The target was a c-type cytochrome from Alloalcanivorax marinus, possibly one domain of the full protein. Proteins of this family carry a covalently bound heme and typically transfer electrons. The binder was a 76-residue minibinder. All structures and binding effects described here were computed; none was measured in an experiment.

Target sequence: MARALPDTLPALTADADTLDRGRDLYNDNCGICHGFSALGGGVVPDLRYLDEQGHQAFPAIVAGLYADKGMPSFAGDLSLEQVKAIHKYLIKRTGDLRRELQSAP

Starting design: SKIKERLIKEANATFDAQMDMANIVVKAWKEYFAEKEKENGLTGELKRDIRRFLRAEKKLLRIIHRNHRDEIKAIQ

The two are predicted to dock like this:
Amino acid sequence: MARALPDTLPALTADADTLDRGRDLYNDNCGICHGFSALGGGVVPDLRYLDEQGHQAFPAIVAGLYADKGMPSFAGDLSLEQVKAIHKYLIKRTGDLRRELQSAP
Amino acid sequence: SKIKERLIKEANATFDAQMDMANIVVKAWKEYFAEKEKENGLTGELKRDIRRFLRAEKKLLRIIHRNHRDEIKAIQ
């Protein structure tokens, strides 16, 4: 089934430095698992497809809301400001994907 | 106590769930690297990608094990 991007995204208010930090933090902490969405067959979500509730719960999810489902808590490794930077990067990535899909022939 | 025993069982189940997910992810990456080596050989780019993966795997496993140790310690 083709996945639909969310209709709405949180507003993205981030400068280039914040997005660079978010990208680096994502790749260092999240990318080993969440960059496998093409390989996972539904085991690990592609974070470009976060829905509204996922965006609202994002800090809690990173802090371990789903630890019993296999996603470790990063509360001991990432500050709230670092989590915000990752979140902003992911919002940017959903927007990038949306623009890519709209411009495809 | 029975409460501590239950909490330890839950902590171990959480650890097991995280290790299961990590093992699935690692297996998928290793299969991907094997396919890339089969297609194009062990290029410098592929070697770099494997090294990055190995560092990320070490970090992931360290976090999973440390969180488990800290949780067990807090229960006891």
């Amino acid at each position: 089934m083709a996945r639909a991007l969310p209709d709405t995204l949180p507003a993205l208010t981030a400068d280039a430095d914040t997005l660079d930090r978010g990208r680096d933090l994502y790749n260092d902490n999240c990318g080993i698992c969440h960059g496998f969405s093409a390989l996972g067959g539904g085991v690990v979500p592609d974070l470009r497809y976060l829905d509204e509730q996922g965006h609202q719960a994002f800090p809690a999810i990173v802090a371990g809301l789903y630890a019993d489902k296999g996603m470790p808590s990063f509360a001991g490794d990432l500050s709230l400001e670092q989590v915000k930077a990752i979140h902003k990067y992911l919002i940017k990535r959903t927007g990038d994907l949306r623009r890519e899909l709209q411009s495809a022939p | 106590s029975k409460i501590k025993e239950r909490l330890i069982k839950e902590a171990n189940a959480t650890f097991d769930a995280q290790m299961d997910m990590a093992n699935i992810v690692v297996k998928a990456w290793k299969e991907y690297f094997a396919e890339k080596e089969k297609e194009n050989g062990l290029t410098g780019e592929l070697k770099r990608d494997i090294r990055r993966f190995l560092r990320a795997e070490k970090k992931l496993l360290r976090i999973i094990h440390r969180n488990h140790r800290d949780e067990i310690k807090a229960i006891q």

In the starting model, two binder helices lay against the target. On the first, Thr14 and Gln18 met target residues Ala67 to Pro72, Met21 sat on target Val44 and Gly70, and Val25, Ala28 and Trp29 gathered around target Ile32 and Phe36. On the second, Phe53, Ala56 and Leu60 covered target Ile32, Lys59 hydrogen-bonded to target Asn29, and Ile63, Ile64, Arg66 and Asn67 reached the loop from target Pro72 to Asp77. Each variant below was compared with the working design, meaning the best design so far. All substitutions were in the binder.

## Trp29Asp/Ala56Trp

Trp29, on the first helix, hydrogen-bonded to the backbone of target Ile32 and lay against target Phe36. Ala56, on the second, made a small contact with target Ile32.

Introducing Trp29Asp/Ala56Trp gave a large predicted decline in binding, and the working design was unchanged. Asp29 kept only marginal contact with the target, while Trp56 gained contacts with target Asn29, Ile32 and Cys33. A likely reason is that a small, charged Asp could not replace the broad aromatic surface of Trp29, although the pair was not separated.

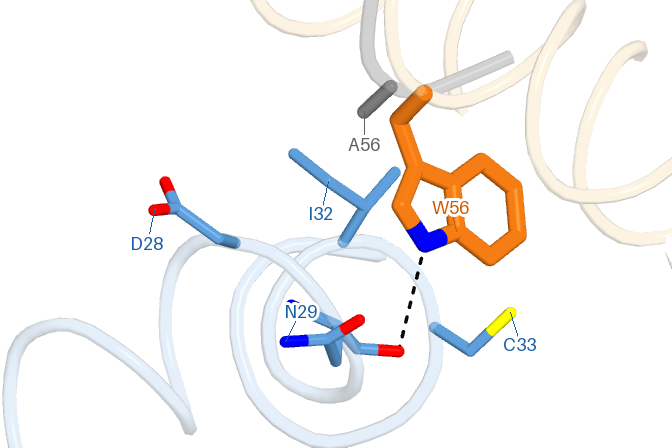
Close-up of Ala56Trp, with the old side chain in gray, the new one in orange and target residues Asp28, Asn29, Ile32 and Cys33 in blue. Only one of the repeated predictions is pictured each time, with dashes for its possible hydrogen bonds; a bond that most other predictions lack is treated as absent in the text.

## Ile64Thr/Asn67His

Both residues sat near the end of the second helix. Ile64 rested on target Pro72, and Asn67 hydrogen-bonded to the backbone of target Ser73.

Applied to this binder, Ile64Thr/Asn67His was predicted to be strongly detrimental to binding, so neither substitution was kept. His67 retained the bond to Ser73 and added hydrogen bonds to target Asp77 and the backbone of Ala75. Thr64, however, had little contact with Pro72. The loss may reflect the smaller, more polar Thr giving up hydrophobic contact, but His67 could also have contributed.

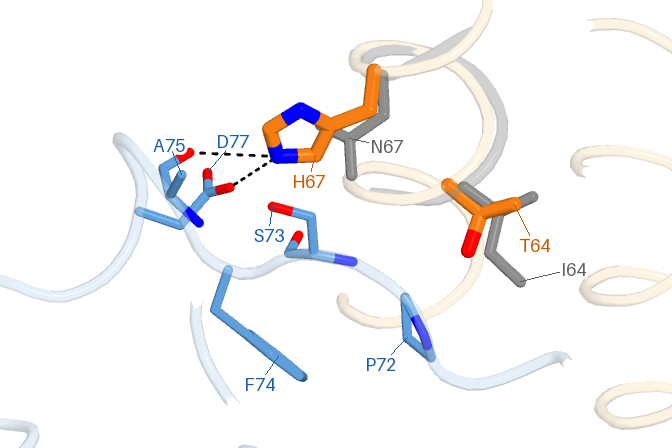
Close-up of Asn67His and Ile64Thr beside target residues Pro72, Ser73, Phe74, Ala75 and Asp77.

## Val25Ser/Lys59Arg

Val25, on the first helix, touched target Ile32, Cys33 and Phe36. Lys59, on the second, hydrogen-bonded to target Asn29.

Put simply, Val25Ser/Lys59Arg was predicted to make the binder hold the target more tightly. Both substitutions were carried forward into a new working design. Ser25 kept Ile32 and Cys33 but lost Phe36, while Arg59 kept its hydrogen bond and lay more fully against Asn29. Nearby, binder Ile24 gained target Val43, Trp29 gained Ile32 and Arg52 gained Phe36. The larger Arg side chain plausibly helped by covering more of Asn29; the contacts do not show whether Ser25 helped.

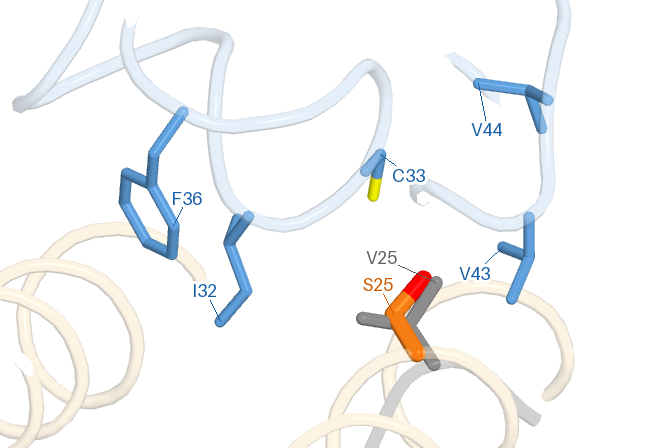
Close-up of Val25Ser with target residues Ile32, Cys33, Phe36, Val43 and Val44.

## Ala28Lys/Arg66Ser

In the working design, Ala28 on the first helix only grazed target Val43. Arg66, late in the second helix, formed a salt bridge with target Asp77.

Introducing Ala28Lys/Arg66Ser gave a predicted improvement in binding, and both substitutions joined the working design. Lys28 hydrogen-bonded to the backbone of target Gly41 and lay along Val43. Ser66 had no lasting target contact, but binder Arg59 now hydrogen-bonded to the backbone of Asp77. The longer Lys side chain probably accounted for the new contacts at Gly41 and Val43, and the variant improved despite the lost salt bridge.

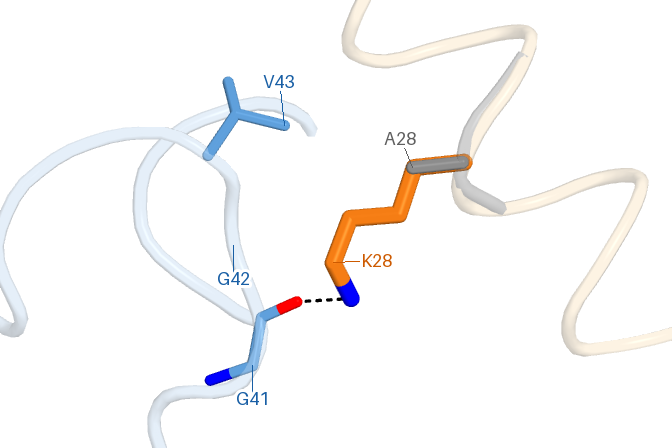
Close-up of Ala28Lys near target residues Gly41, Gly42 and Val43.

## Arg52Lys/Glu57Lys

Arg52, early in the second helix, lay against target Asn27 and Phe36 and hydrogen-bonded to target Ser37. Glu57 had only slight contact with target Ile32.

Applied to the working design, Arg52Lys/Glu57Lys was predicted to be neutral for binding, and it was not carried forward. Lys52 kept Asn27 and Phe36 but lost the bond to Ser37, and Lys57 remained marginal. The retained contacts at position 52 may explain why so little changed.

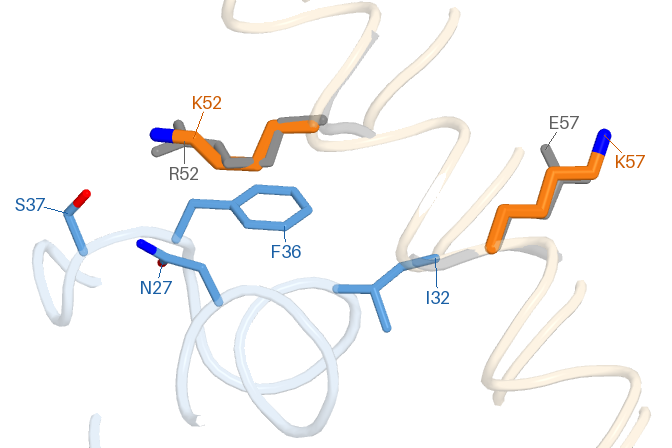
Close-up of Arg52Lys and Glu57Lys with target residues Asn27, Ile32, Phe36 and Ser37.

## Arg52Tyr/Arg59His

Arg52 had the contacts just described. Arg59, farther along the same helix, lay on target Asp28 and Asn29, with hydrogen bonds to Asn29 and the backbone of target Asp77.

Put simply, this pair was predicted to make the binder hold the target less tightly, and the working design stood. Tyr52 made no lasting target contact. His59 kept Asn29 but lost Asp28 and Asp77, while binder Ala56 gained target Ile32. The shorter His side chain probably could not span all the contacts made by Arg59, though the loss at position 52 may have mattered as much.

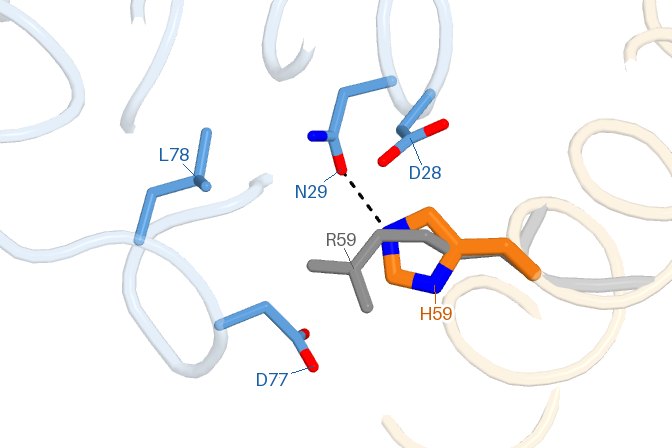
Close-up of Arg59His beside target residues Asp28, Asn29, Asp77 and Leu78.

## Lys28Val/Arg59Lys

Lys28 hydrogen-bonded to the backbone of target Gly41 and lay on target Val43. Arg59 connected target Asp28, Asn29 and Asp77.

Introducing Lys28Val/Arg59Lys led to a predicted decline in binding, and the working design was retained. Val28 still touched Val43 but lost the bond to Gly41. Lys59 kept Asn29 but not Asp28 or the Asp77 backbone, and Ala56 again gained Ile32. Val has no polar side-chain group to replace the hydrogen bond made by Lys28, which may explain part of the loss.

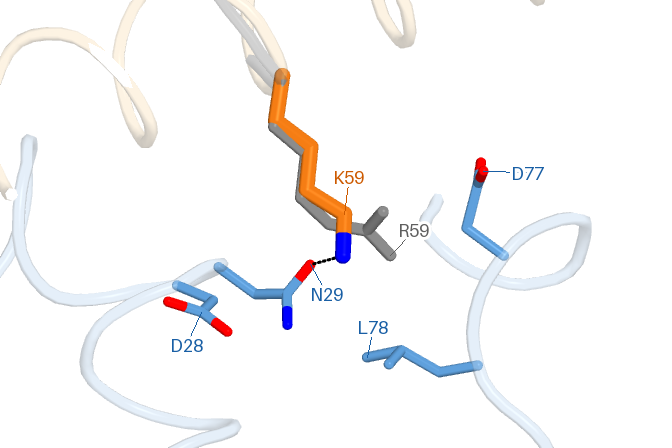
Close-up of Arg59Lys with target residues Asp28, Asn29, Asp77 and Leu78.

## Met21Gln/Ile63His

Met21, midway along the first helix, covered target Val43 and Val44. Ile63, on the second, lay against target Phe74 and Asp77.

Applied to this binder, Met21Gln/Ile63His was predicted to be strongly detrimental to binding, and it was set aside. Gln21 kept Val44 but lost Val43. His63 kept both its contacts and added a hydrogen bond to Asp77. Binder Arg59 shifted as well, forming a salt bridge with Asp77 but losing its contact with Asn29 and its bond to the Asp77 backbone. A polar Gln probably suited the two valines less well than Met, but the contributions of the two substitutions remained unresolved.

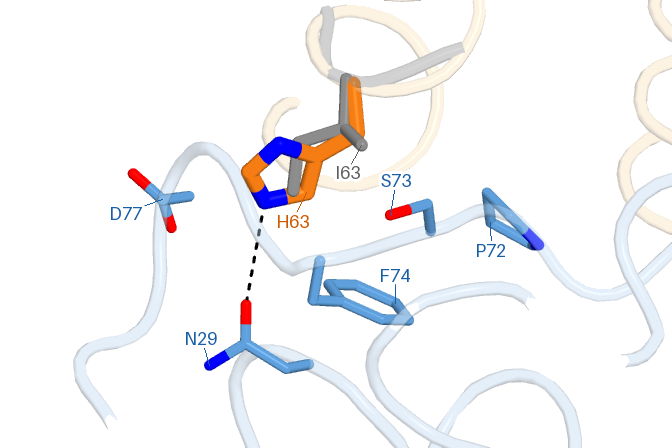
Close-up of Ile63His near target residues Asn29, Pro72, Ser73, Phe74 and Asp77.

## Gln18His/Asn67Asp

Gln18, on the first helix, hydrogen-bonded to the backbone of target Ala67 and lay on target Gly70, Met71 and Pro72. Asn67 hydrogen-bonded to the backbone of target Ser73.

Put simply, Gln18His/Asn67Asp was predicted to leave the binder holding the target less tightly, and the working design did not change. His18 kept its hydrogen bond but lost Met71. Asp67 kept Ser73 but sat close to target Asp77. Elsewhere, binder Thr14 lost target Ala67 and Asp68, and Met21 exchanged Val44 for Cys33 and Pro72. Repulsion between the two acids, Asp67 and Asp77, is a plausible contributor.

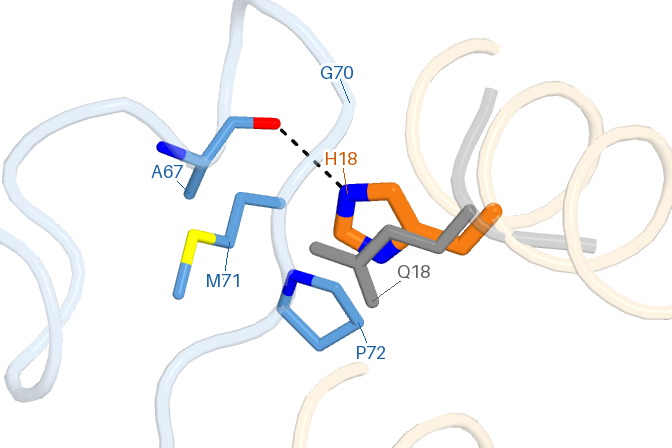
Close-up of Gln18His with target residues Ala67, Gly70, Met71 and Pro72.

## Thr14Ser/Ile64Trp

Thr14, on the first helix, lay against target Ala67 and Asp68. Ile64, on the second, rested on target Pro72.

Introducing Thr14Ser/Ile64Trp gave a large predicted decline in binding, and neither substitution was adopted. Ser14 hydrogen-bonded to the backbone of Ala67 in place of the earlier packing. Trp64 had no lasting target contact, while binder Ile63 and Asn67 moved onto Pro72. Trp was probably too bulky to take the place of Ile64, although the effect of Ser14 was not isolated.

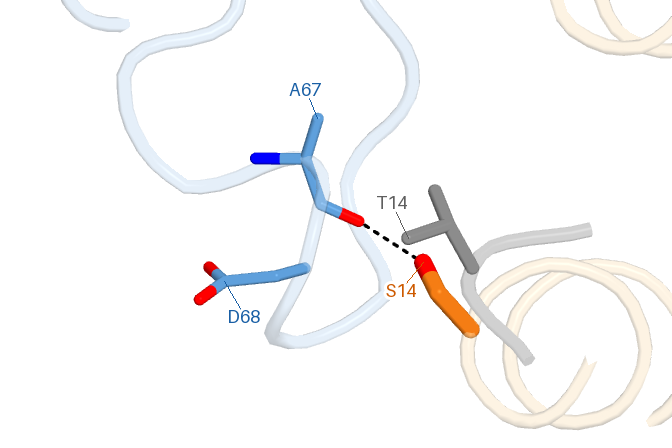
Close-up of Thr14Ser beside target residues Ala67 and Asp68.

## Thr14Arg/Arg55Asn

Thr14 again lay against target Ala67 and Asp68. Arg55, on the second helix, had only slight contact with target Asp28.

Applied to the working design, Thr14Arg/Arg55Asn was predicted to be neutral for binding, and the working design was kept. Arg14 touched the same two target residues as Thr14, and Asn55 made no lasting contact. The result probably reflects the preserved contacts at position 14 and the small role of Arg55.

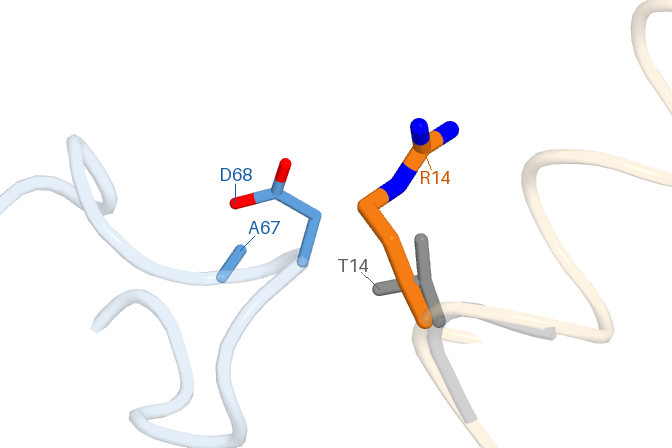
Close-up of Thr14Arg with target residues Ala67 and Asp68.

## Lys28Ala/Arg59Met

Lys28 held the backbone of target Gly41 and lay on target Val43, while Arg59 joined target Asp28, Asn29 and Asp77.

Put simply, Lys28Ala/Arg59Met was predicted to weaken the binder's hold on the target, and it was not carried forward. Ala28 had only slight contact with Val43, and Met59 touched Asp28 alone. Neither new side chain can form the hydrogen bonds made by the residue it replaced, which probably explains at least part of the decline.

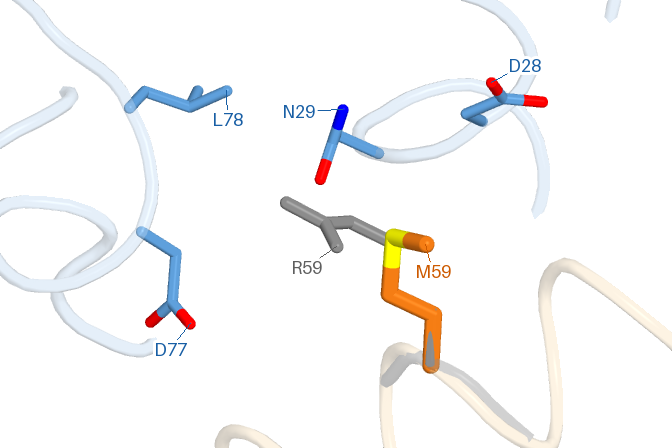
Close-up of Arg59Met near target residues Asp28, Asn29, Asp77 and Leu78.

## Trp29Arg/Leu60Tyr

Trp29 hydrogen-bonded to the backbone of target Ile32 and covered target Ile32, Phe36 and Gly41. Leu60, facing it from the second helix, lay on Ile32.

Introducing Trp29Arg/Leu60Tyr produced a large predicted decline in binding, leaving the working design in place. Arg29 kept only Phe36. Tyr60 left Ile32 for target Cys33 and Pro72, and binder Lys28 lost both Gly41 and Val43. The loss of hydrophobic cover over Ile32 from both positions is a likely cause.

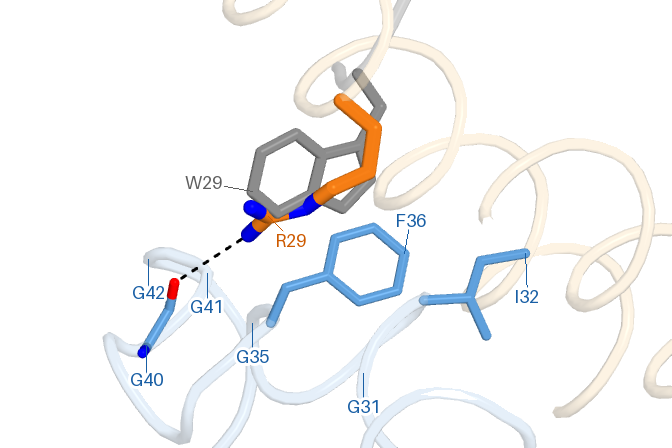
Close-up of Trp29Arg with target residues Gly31, Ile32, Gly35, Phe36, Gly40, Gly41 and Gly42.

## Phe53Gly/Asn67Ile

Phe53, on the second helix, lay against target Ile32 and Phe36. Asn67 hydrogen-bonded to the backbone of target Ser73.

Applied to this binder, Phe53Gly/Asn67Ile was predicted to be strongly detrimental to binding, and both substitutions were dropped. Gly53 kept only faint contact, and Ile67 touched Ser73 without the hydrogen bond. Binder Thr14, Ile24 and Lys28 also lost target contacts, while binder Glu45 gained a salt bridge with target Arg23. Removing the aromatic side chain at position 53 probably cost much of the hydrophobic contact there, with an unknown share due to Ile67.

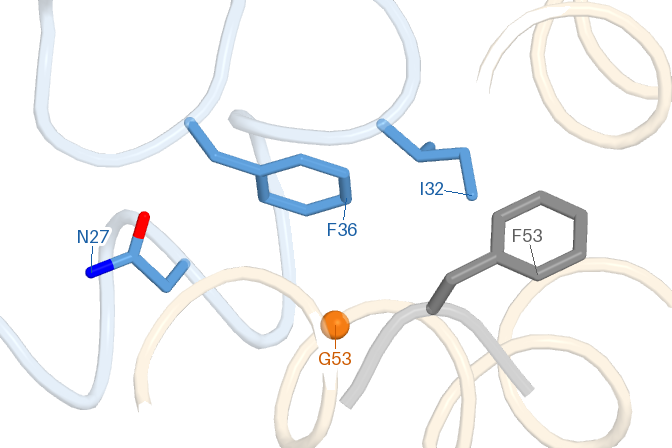
Close-up of Phe53Gly beside target residues Asn27, Ile32 and Phe36.

## Arg55His/Leu60Met

Arg55 had slight contact with target Asp28, and Leu60 covered target Ile32.

Put simply, Arg55His/Leu60Met was predicted to leave the binder holding the target just as before, and the working design remained. His55 lay more fully against Asp28, and Met60 stayed on Ile32. Binder Ala56 gained Ile32, while Ser25 lost target Cys33. Met is hydrophobic like Leu, which probably allowed it to fill the same role.

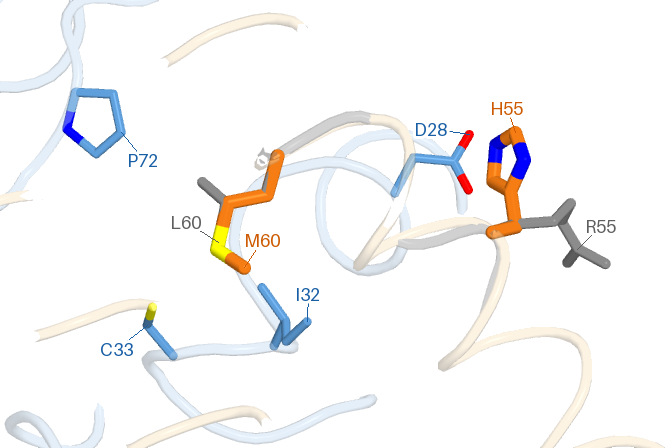
Close-up of Leu60Met and Arg55His with target residues Asp28, Ile32, Cys33 and Pro72.

## Arg55His/Ile63Glu

Arg55 had the same slight contact with target Asp28. Ile63 lay against target Phe74 and Asp77.

Introducing Arg55His/Ile63Glu gave a predicted decline in binding, and the working design was unchanged. His55 again lay on Asp28. Glu63 kept both target contacts but placed its negative charge near Asp77. Binder Arg59 formed a salt bridge with Asp77 but lost its contact with Asn29 and its bond to the Asp77 backbone. Because Arg55His had also appeared in a neutral pair, Glu63 and its repulsion from Asp77 are the likelier cause.

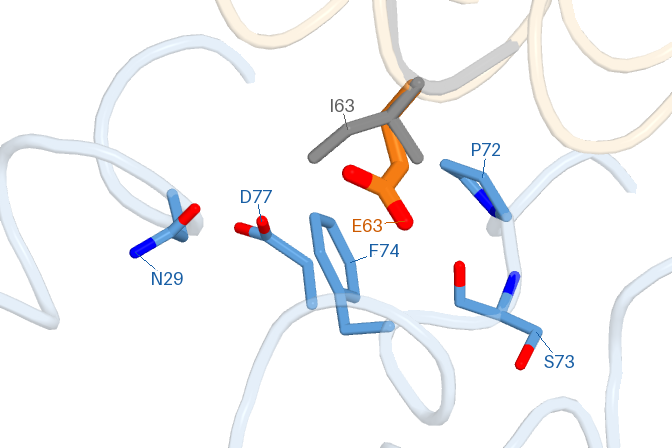
Close-up of Ile63Glu near target residues Asn29, Pro72, Ser73, Phe74 and Asp77.

## The final design

The best design overall was the starting binder with Val25Ser, Lys59Arg, Ala28Lys and Arg66Ser. It was predicted to bind better than the starting design, and its modelled interface was confident.

Final design: SKIKERLIKEANATFDAQMDMANISVKKWKEYFAEKEKENGLTGELKRDIRRFLRAEKRLLRIIHSNHRDEIKAIQ

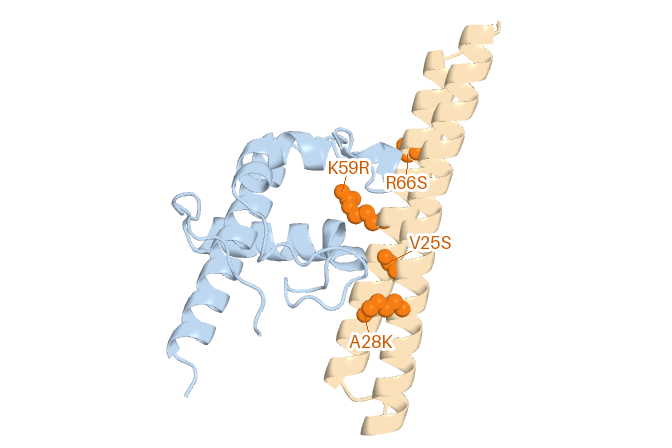
The whole final complex, with the target in pale blue, the binder in pale orange and the side chains that differ from the start shown as orange spheres.

## What this target wants from a binder

The predictions favored a hydrophobic center over target Ile32 and Phe36, built from binder Trp29, Phe53 and Leu60. Trp29 and Phe53 appeared to need their aromatic side chains, since every variant that replaced either one declined strongly, though always with a second substitution. Met was tolerated at position 60.

Around that center, the predictions favored long, positively charged side chains. Arg59 appeared best suited to joining target Asp28, Asn29 and Asp77: His, Lys and Met each came with a decline, but never alone. Lys28 suited target Gly41 and Val43, whereas Val and Ala appeared only in weaker pairs. At position 52, Lys seemed an acceptable substitute for Arg, while Tyr lost the contact.

Near target Pro72 to Asp77, a medium-sized hydrophobic residue was favored at position 64, where both the smaller Thr and the larger Trp accompanied large declines. Ile63 and Asn67 were also best left alone, and new acids near Asp77 are best avoided. Met21 and Gln18 likewise appeared worth keeping, on thinner evidence.

Positions 55 and 57 looked permissive, and position 14 accepted Arg. Most substitutions were tested in pairs, so these preferences are guides to further design rather than settled rules.